# Tuning a minibinder against ribonuclease VapC

The binder covers a mostly helical surface of ribonuclease VapC from Cytophagales. Exposed leucines, isoleucines and a tyrosine lie among charged side chains there, and a short loop offers backbone groups for hydrogen bonding.

Target sequence: MKERLFCDTNALIRLLEGDALVSALLAEKRIYISAITEMEMQCKPNIKASERAIIRDLLSYCIIVDLTDAIKDRAIKVRLSTRLKLMDAIVGASAIEAGLPLVTADEKFSSLRGTDVIMLPQR

The binder is a 90-residue helical miniprotein that meets this surface mainly through its second and fourth helices.

Starting binder sequence: SEEAERLIELVKEAAEEADRRRRRNGDEEPDLDAGIEIWSYLIRIADLVVERGDEELVERVAEELKRISPAAAYLFKMKLERAIQRRARQ

All structures and effects described here come from computational prediction, and none has been confirmed by experiment. Each variant adds one mutation to the baseline, the best design so far, and is compared with it.

## P30A

P30, in the binder's loop before helix 2, rests against target N10, I13 and R14. Provided P30A is present, the binder's hold on the target is predicted to loosen. Alanine still touches I13 and R14 but no longer reaches N10. The proline ring probably supplies both packing surface and a restraint on the loop, and it stays.

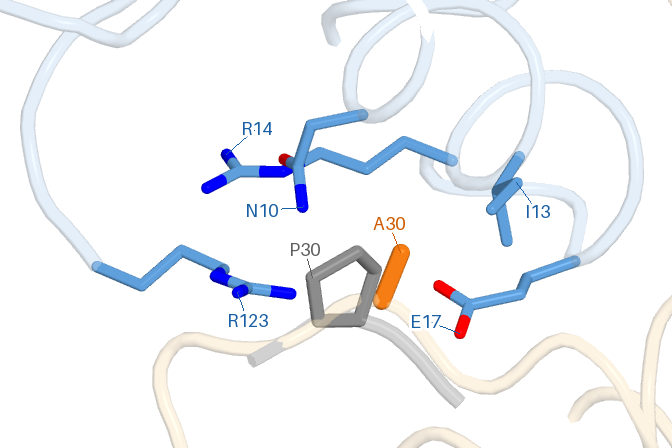
P30A, with the old side chain in gray, the new one in orange, and target N10, I13, R14, E17 and R123 in blue. In every panel, a dashed line is a polar contact in that particular model; the discussion ignores those that don't recur across predictions.

## A18R

A18, on binder helix 1, only grazes target E17. The A18R variant keeps its predicted affinity. Arginine lies against E17 and hydrogen bonds to its backbone, while other contacts shift, and binder L32 and I38 lose some packing. The gains and losses may cancel, and the mutation is not carried forward.

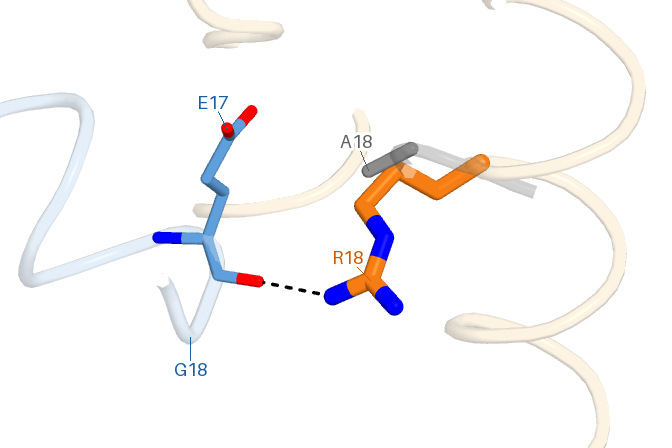
A18R beside target E17 and G18.

## I43S

I43, on binder helix 2, makes marginal contact with target D57. In the model, the I43S variant seems to bind about as strongly as the baseline. Serine's contact with D57 is marginal too, which suggests that the hydrophobic side chain adds little here. The baseline is unchanged.

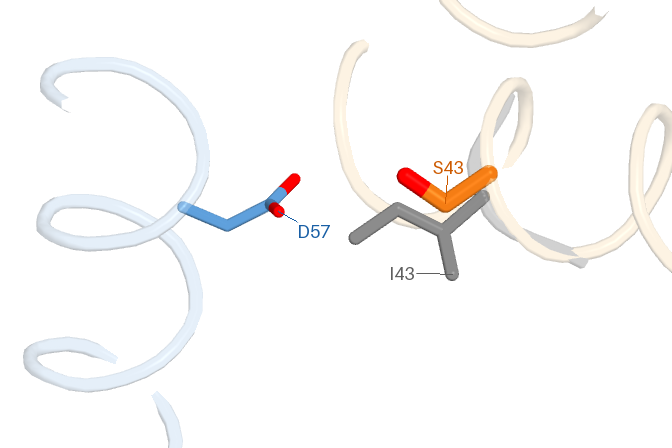
I43S near target D57.

## L32E

L32, on binder helix 2, sits against target I13 and M41. With L32E present, the binder's grip is expected to weaken. Glutamate reaches the same residues, but it brings a charge to a hydrophobic patch, where it probably gives up water without finding a compensating partner. A contact can persist while its chemistry worsens. Leucine stays.

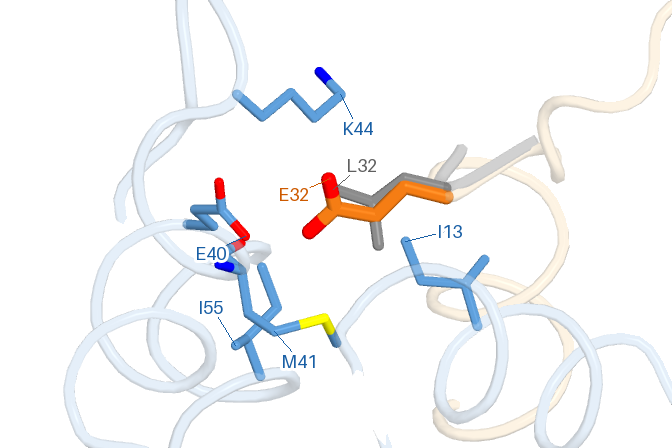
L32E among target I13, E40, M41, K44 and I55.

## Y74K

Y74, on binder helix 4, covers target A27 and E28 and hydrogen bonds to the backbone of target K29. The Y74K variant loses affinity in the prediction. Lysine retains only the A27 contact and forms no salt bridge with E28. The lost aromatic packing is the likelier cause, since the K29 bond also disappears in I43S without evident cost. Tyrosine is retained.

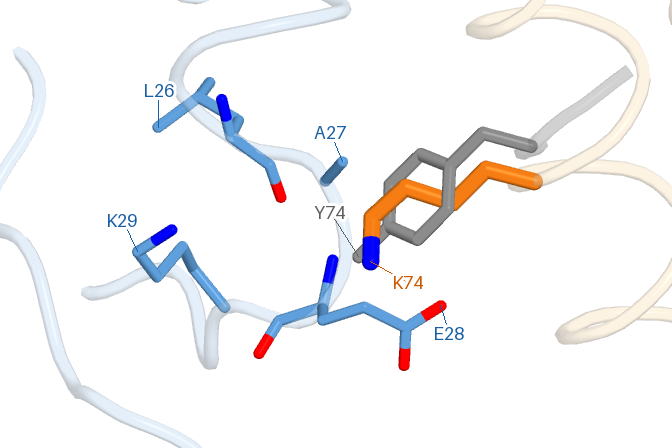
Y74K alongside target L26, A27, E28 and K29.

## K79R

K79, on binder helix 4, forms a salt bridge with target D57 and leans on target Y61. It seems from the model that the K79R variant binds more strongly than the baseline.

Arginine keeps the salt bridge and gives up the Y61 contact. Elsewhere, binder W39 gains contacts with target L16 and the I54 backbone, and binder S69 meets target G18, while some interactions vanish, including the salt bridge from binder R22 to target E17. Arginine's broad guanidinium group may pair better with the carboxylate, or the benefit may come from the wider resettling. K79R joins the baseline.

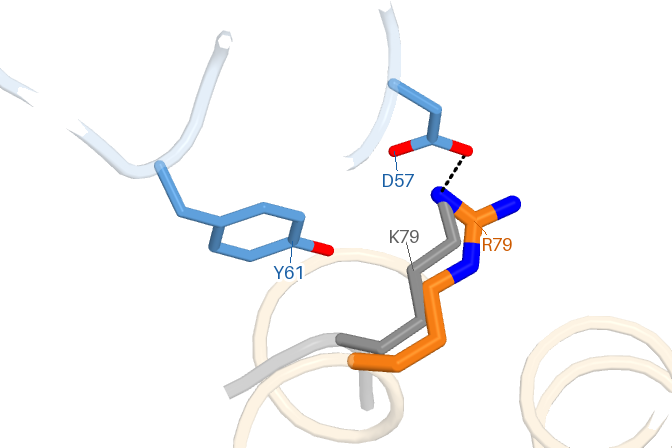
K79R with target D57 and Y61.

## A72Y

A72, on binder helix 4, has no consistent contact with the target. Provided A72Y is present, the binder's hold is predicted to tighten. Tyrosine lies over target E17 and G18 and hydrogen bonds to the backbone of L16, E17 and G18. Its ring likely fills unused space, with its hydroxyl meeting backbone groups left exposed where a target helix ends. The baseline now carries K79R and A72Y.

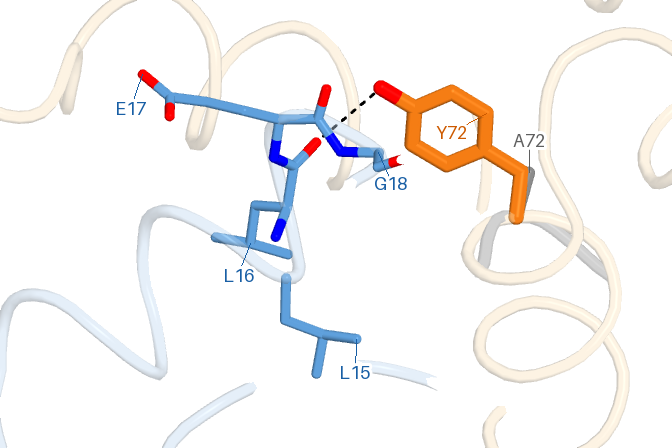
A72Y next to target L15, L16, E17 and G18.

## M78L

M78, on binder helix 4, presses against target Y61. The M78L variant retains its computed affinity. Leucine makes the same contact, so a branched hydrophobic group apparently serves as well as flexible methionine. With no clear gain, M78 remains.

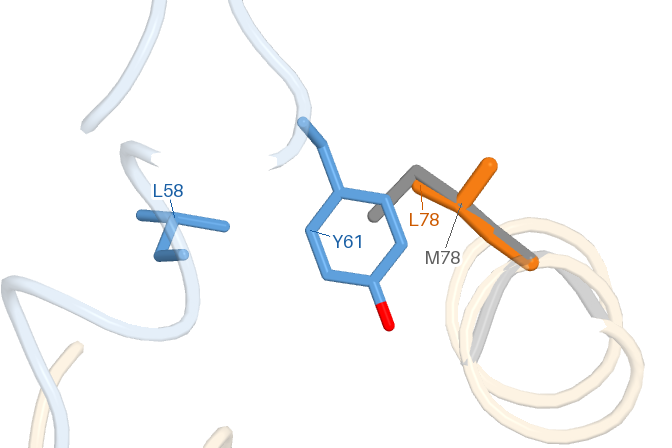
M78L near target L58 and Y61.

## L75I

L75, on binder helix 4, nestles against target L15 and L16. The L75I variant appears in the prediction to bind far less strongly than the baseline. Isoleucine loses L15 and scarcely reaches L16, and the neighbouring binder residues P70 and A71 lose their contacts with target A20 and G18, although some new contacts form.

Leucine and isoleucine are the same size, but isoleucine branches closer to the backbone. This site therefore seems to depend on shape as well as hydrophobicity. Leucine stays.

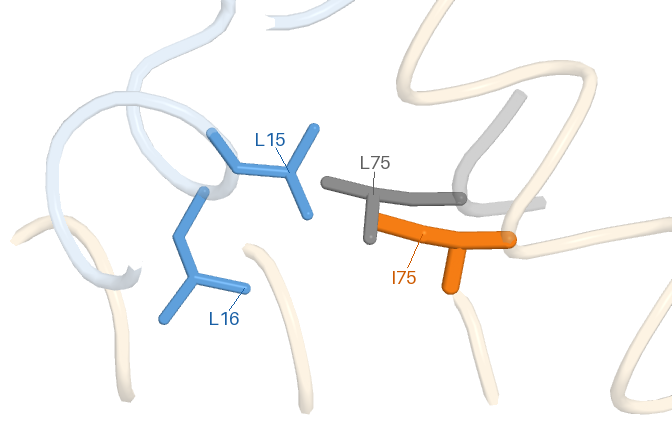
L75I facing target L15 and L16.

## E13R

E13, on binder helix 1, makes no lasting contact with the target. With E13R in place, the binder's modelled grip holds steady. Arginine finds no partner either, so the charge reversal is probably too remote to matter. It is left out.

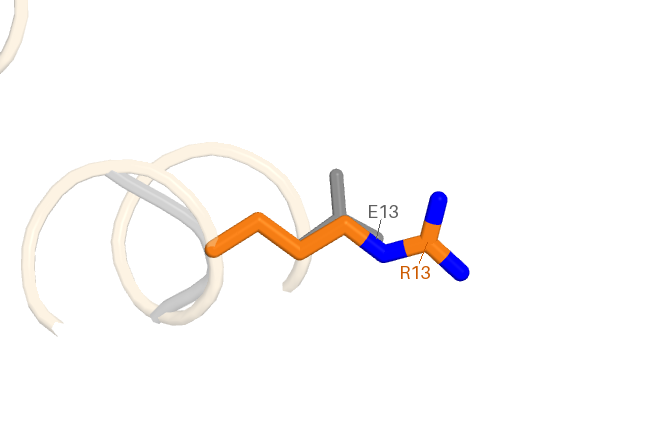
E13R, with no target residue close enough to be drawn.

## W39F

W39, on binder helix 2, contacts target L16, I54, L58 and Y61 and hydrogen bonds to D57. The W39F variant is predicted to keep its affinity. Phenylalanine loses that bond and the Y61 contact, but touches L16, I54, D57 and L58. An aromatic ring on this hydrophobic patch seems sufficient, even without tryptophan's polar nitrogen. The baseline keeps W39.

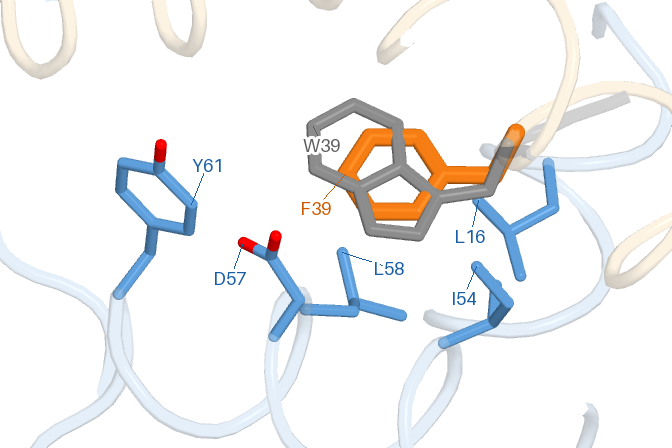
W39F among target L16, I54, D57, L58 and Y61.

## R82K

R82, on binder helix 4, hydrogen bonds to the side chain and backbone of target S60 and rests on Y61. It seems that the modelled R82K variant binds about as strongly as the baseline. Lysine reproduces these interactions, suggesting that either long, positively charged donor suits the site. R82 is retained.

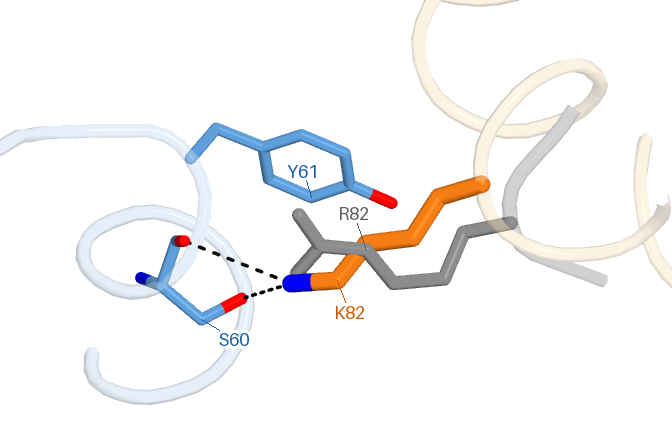
R82K beside target S60 and Y61.

## S40G

S40, on binder helix 2, touches target I54. Provided S40G is present, the binder's hold is expected to stay about the same. Glycine has almost no contact with I54, so serine's packing probably contributes little. The mutation is not adopted.

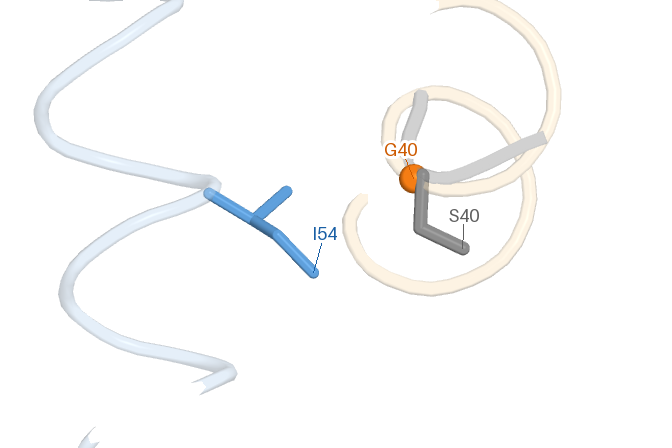
S40G near target I54.

## I43K

In the current baseline, binder I43 lies against target D57. The I43K variant maintains its predicted affinity. Despite its opposite charge, lysine forms no salt bridge with D57, or any other stable target contact. Binder Y74 and R79 gain hydrogen bonds, without evident benefit. As with serine, the position looks tolerant, and isoleucine stays.

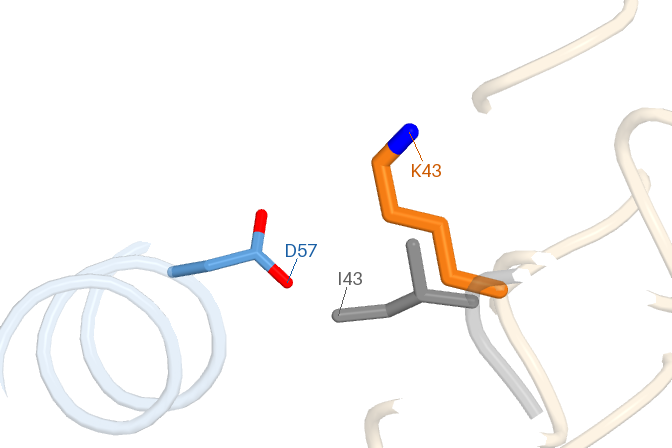
I43K with target D57.

## S69N

S69, in the binder's loop before helix 4, touches target G18 and hydrogen bonds to its backbone. The prediction suggests that the S69N variant binds less strongly than the baseline.

Asparagine preserves these interactions, so the local contacts do not explain the result. Binder R22 and P70 lose packing against target R123 and A20, and binder Y72 loses its bond to the target L16 backbone, though W39F tolerates that last loss. The larger side chain may nudge its neighbours out of position. Serine stays.

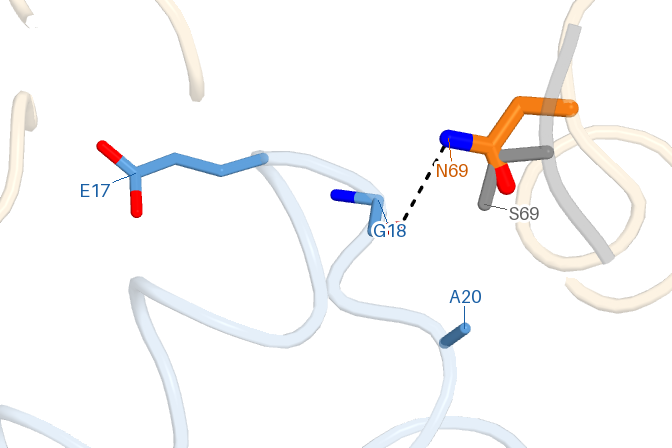
S69N alongside target E17, G18 and A20.

## D33L

D33, on binder helix 2, touches target K44 and forms a salt bridge with it, but also lies near the negative charge of target E51. With D33L present, the binder's grip is predicted to hold. Leucine still touches K44, while the attraction and repulsion both disappear, perhaps offsetting each other. The baseline keeps D33.

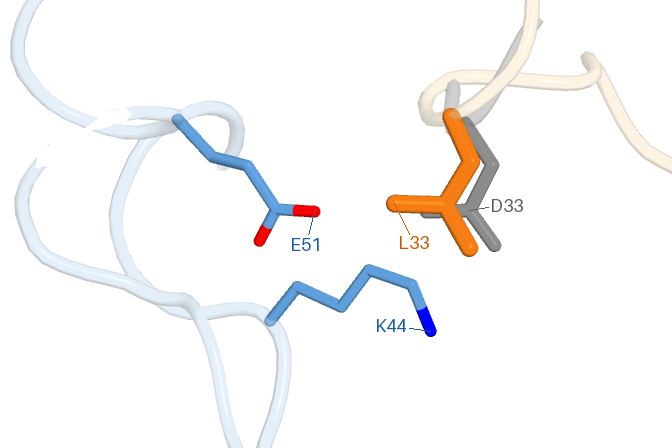
D33L near target K44 and E51.

## M78I

Binder M78, which rests on target Y61, now becomes isoleucine. The M78I variant keeps its computed affinity. Like leucine, isoleucine preserves the Y61 contact, so this position seems much less sensitive to shape than position 75. Methionine remains.

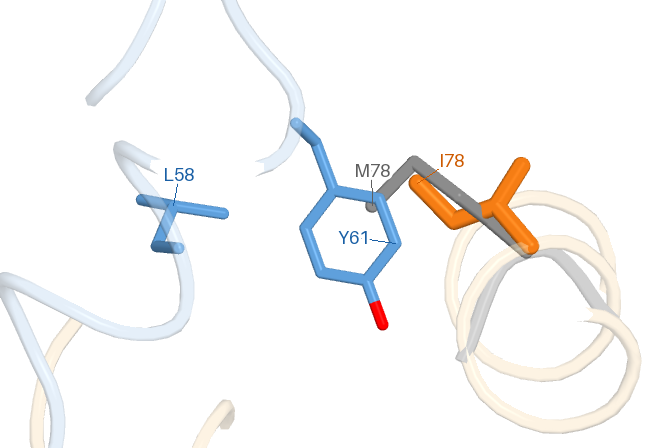
M78I beside target L58 and Y61.

## The final design

The best design carries K79R and A72Y. It is predicted to bind far better than the starting binder, and its interface is modelled with confidence.

Final binder sequence: SEEAERLIELVKEAAEEADRRRRRNGDEEPDLDAGIEIWSYLIRIADLVVERGDEELVERVAEELKRISPAYAYLFKMRLERAIQRRARQ

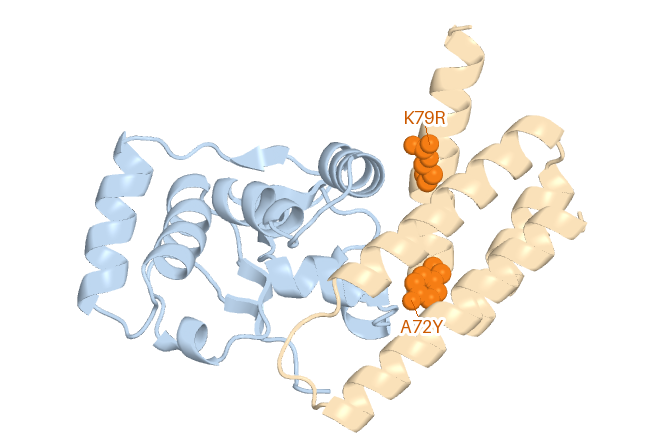
The final complex, with the target in pale blue, the binder in pale orange, and the K79R and A72Y side chains as orange spheres.

## What this target wants from a binder

The predictions favor a close fit around target L15 to G18. On the binder, that means leucine at 75 for hydrophobic packing, tyrosine at 72 to reach the exposed backbone, and a small serine at 69. They also favor arginine at 79 opposite target D57, tyrosine at 74 over target A27, and proline at 30 and leucine at 32 around target I13.

Other binder positions allow more choice. Either tryptophan or phenylalanine serves at 39, methionine, leucine or isoleucine at 78, and arginine or lysine at 82. The mutations tried at 13, 18, 33, 40 and 43 make little predicted difference.

The changes to avoid, by these predictions, are placing charged residues at the packing positions 32 and 74, trimming P30 to alanine, enlarging S69 to asparagine and, above all, swapping L75 for isoleucine.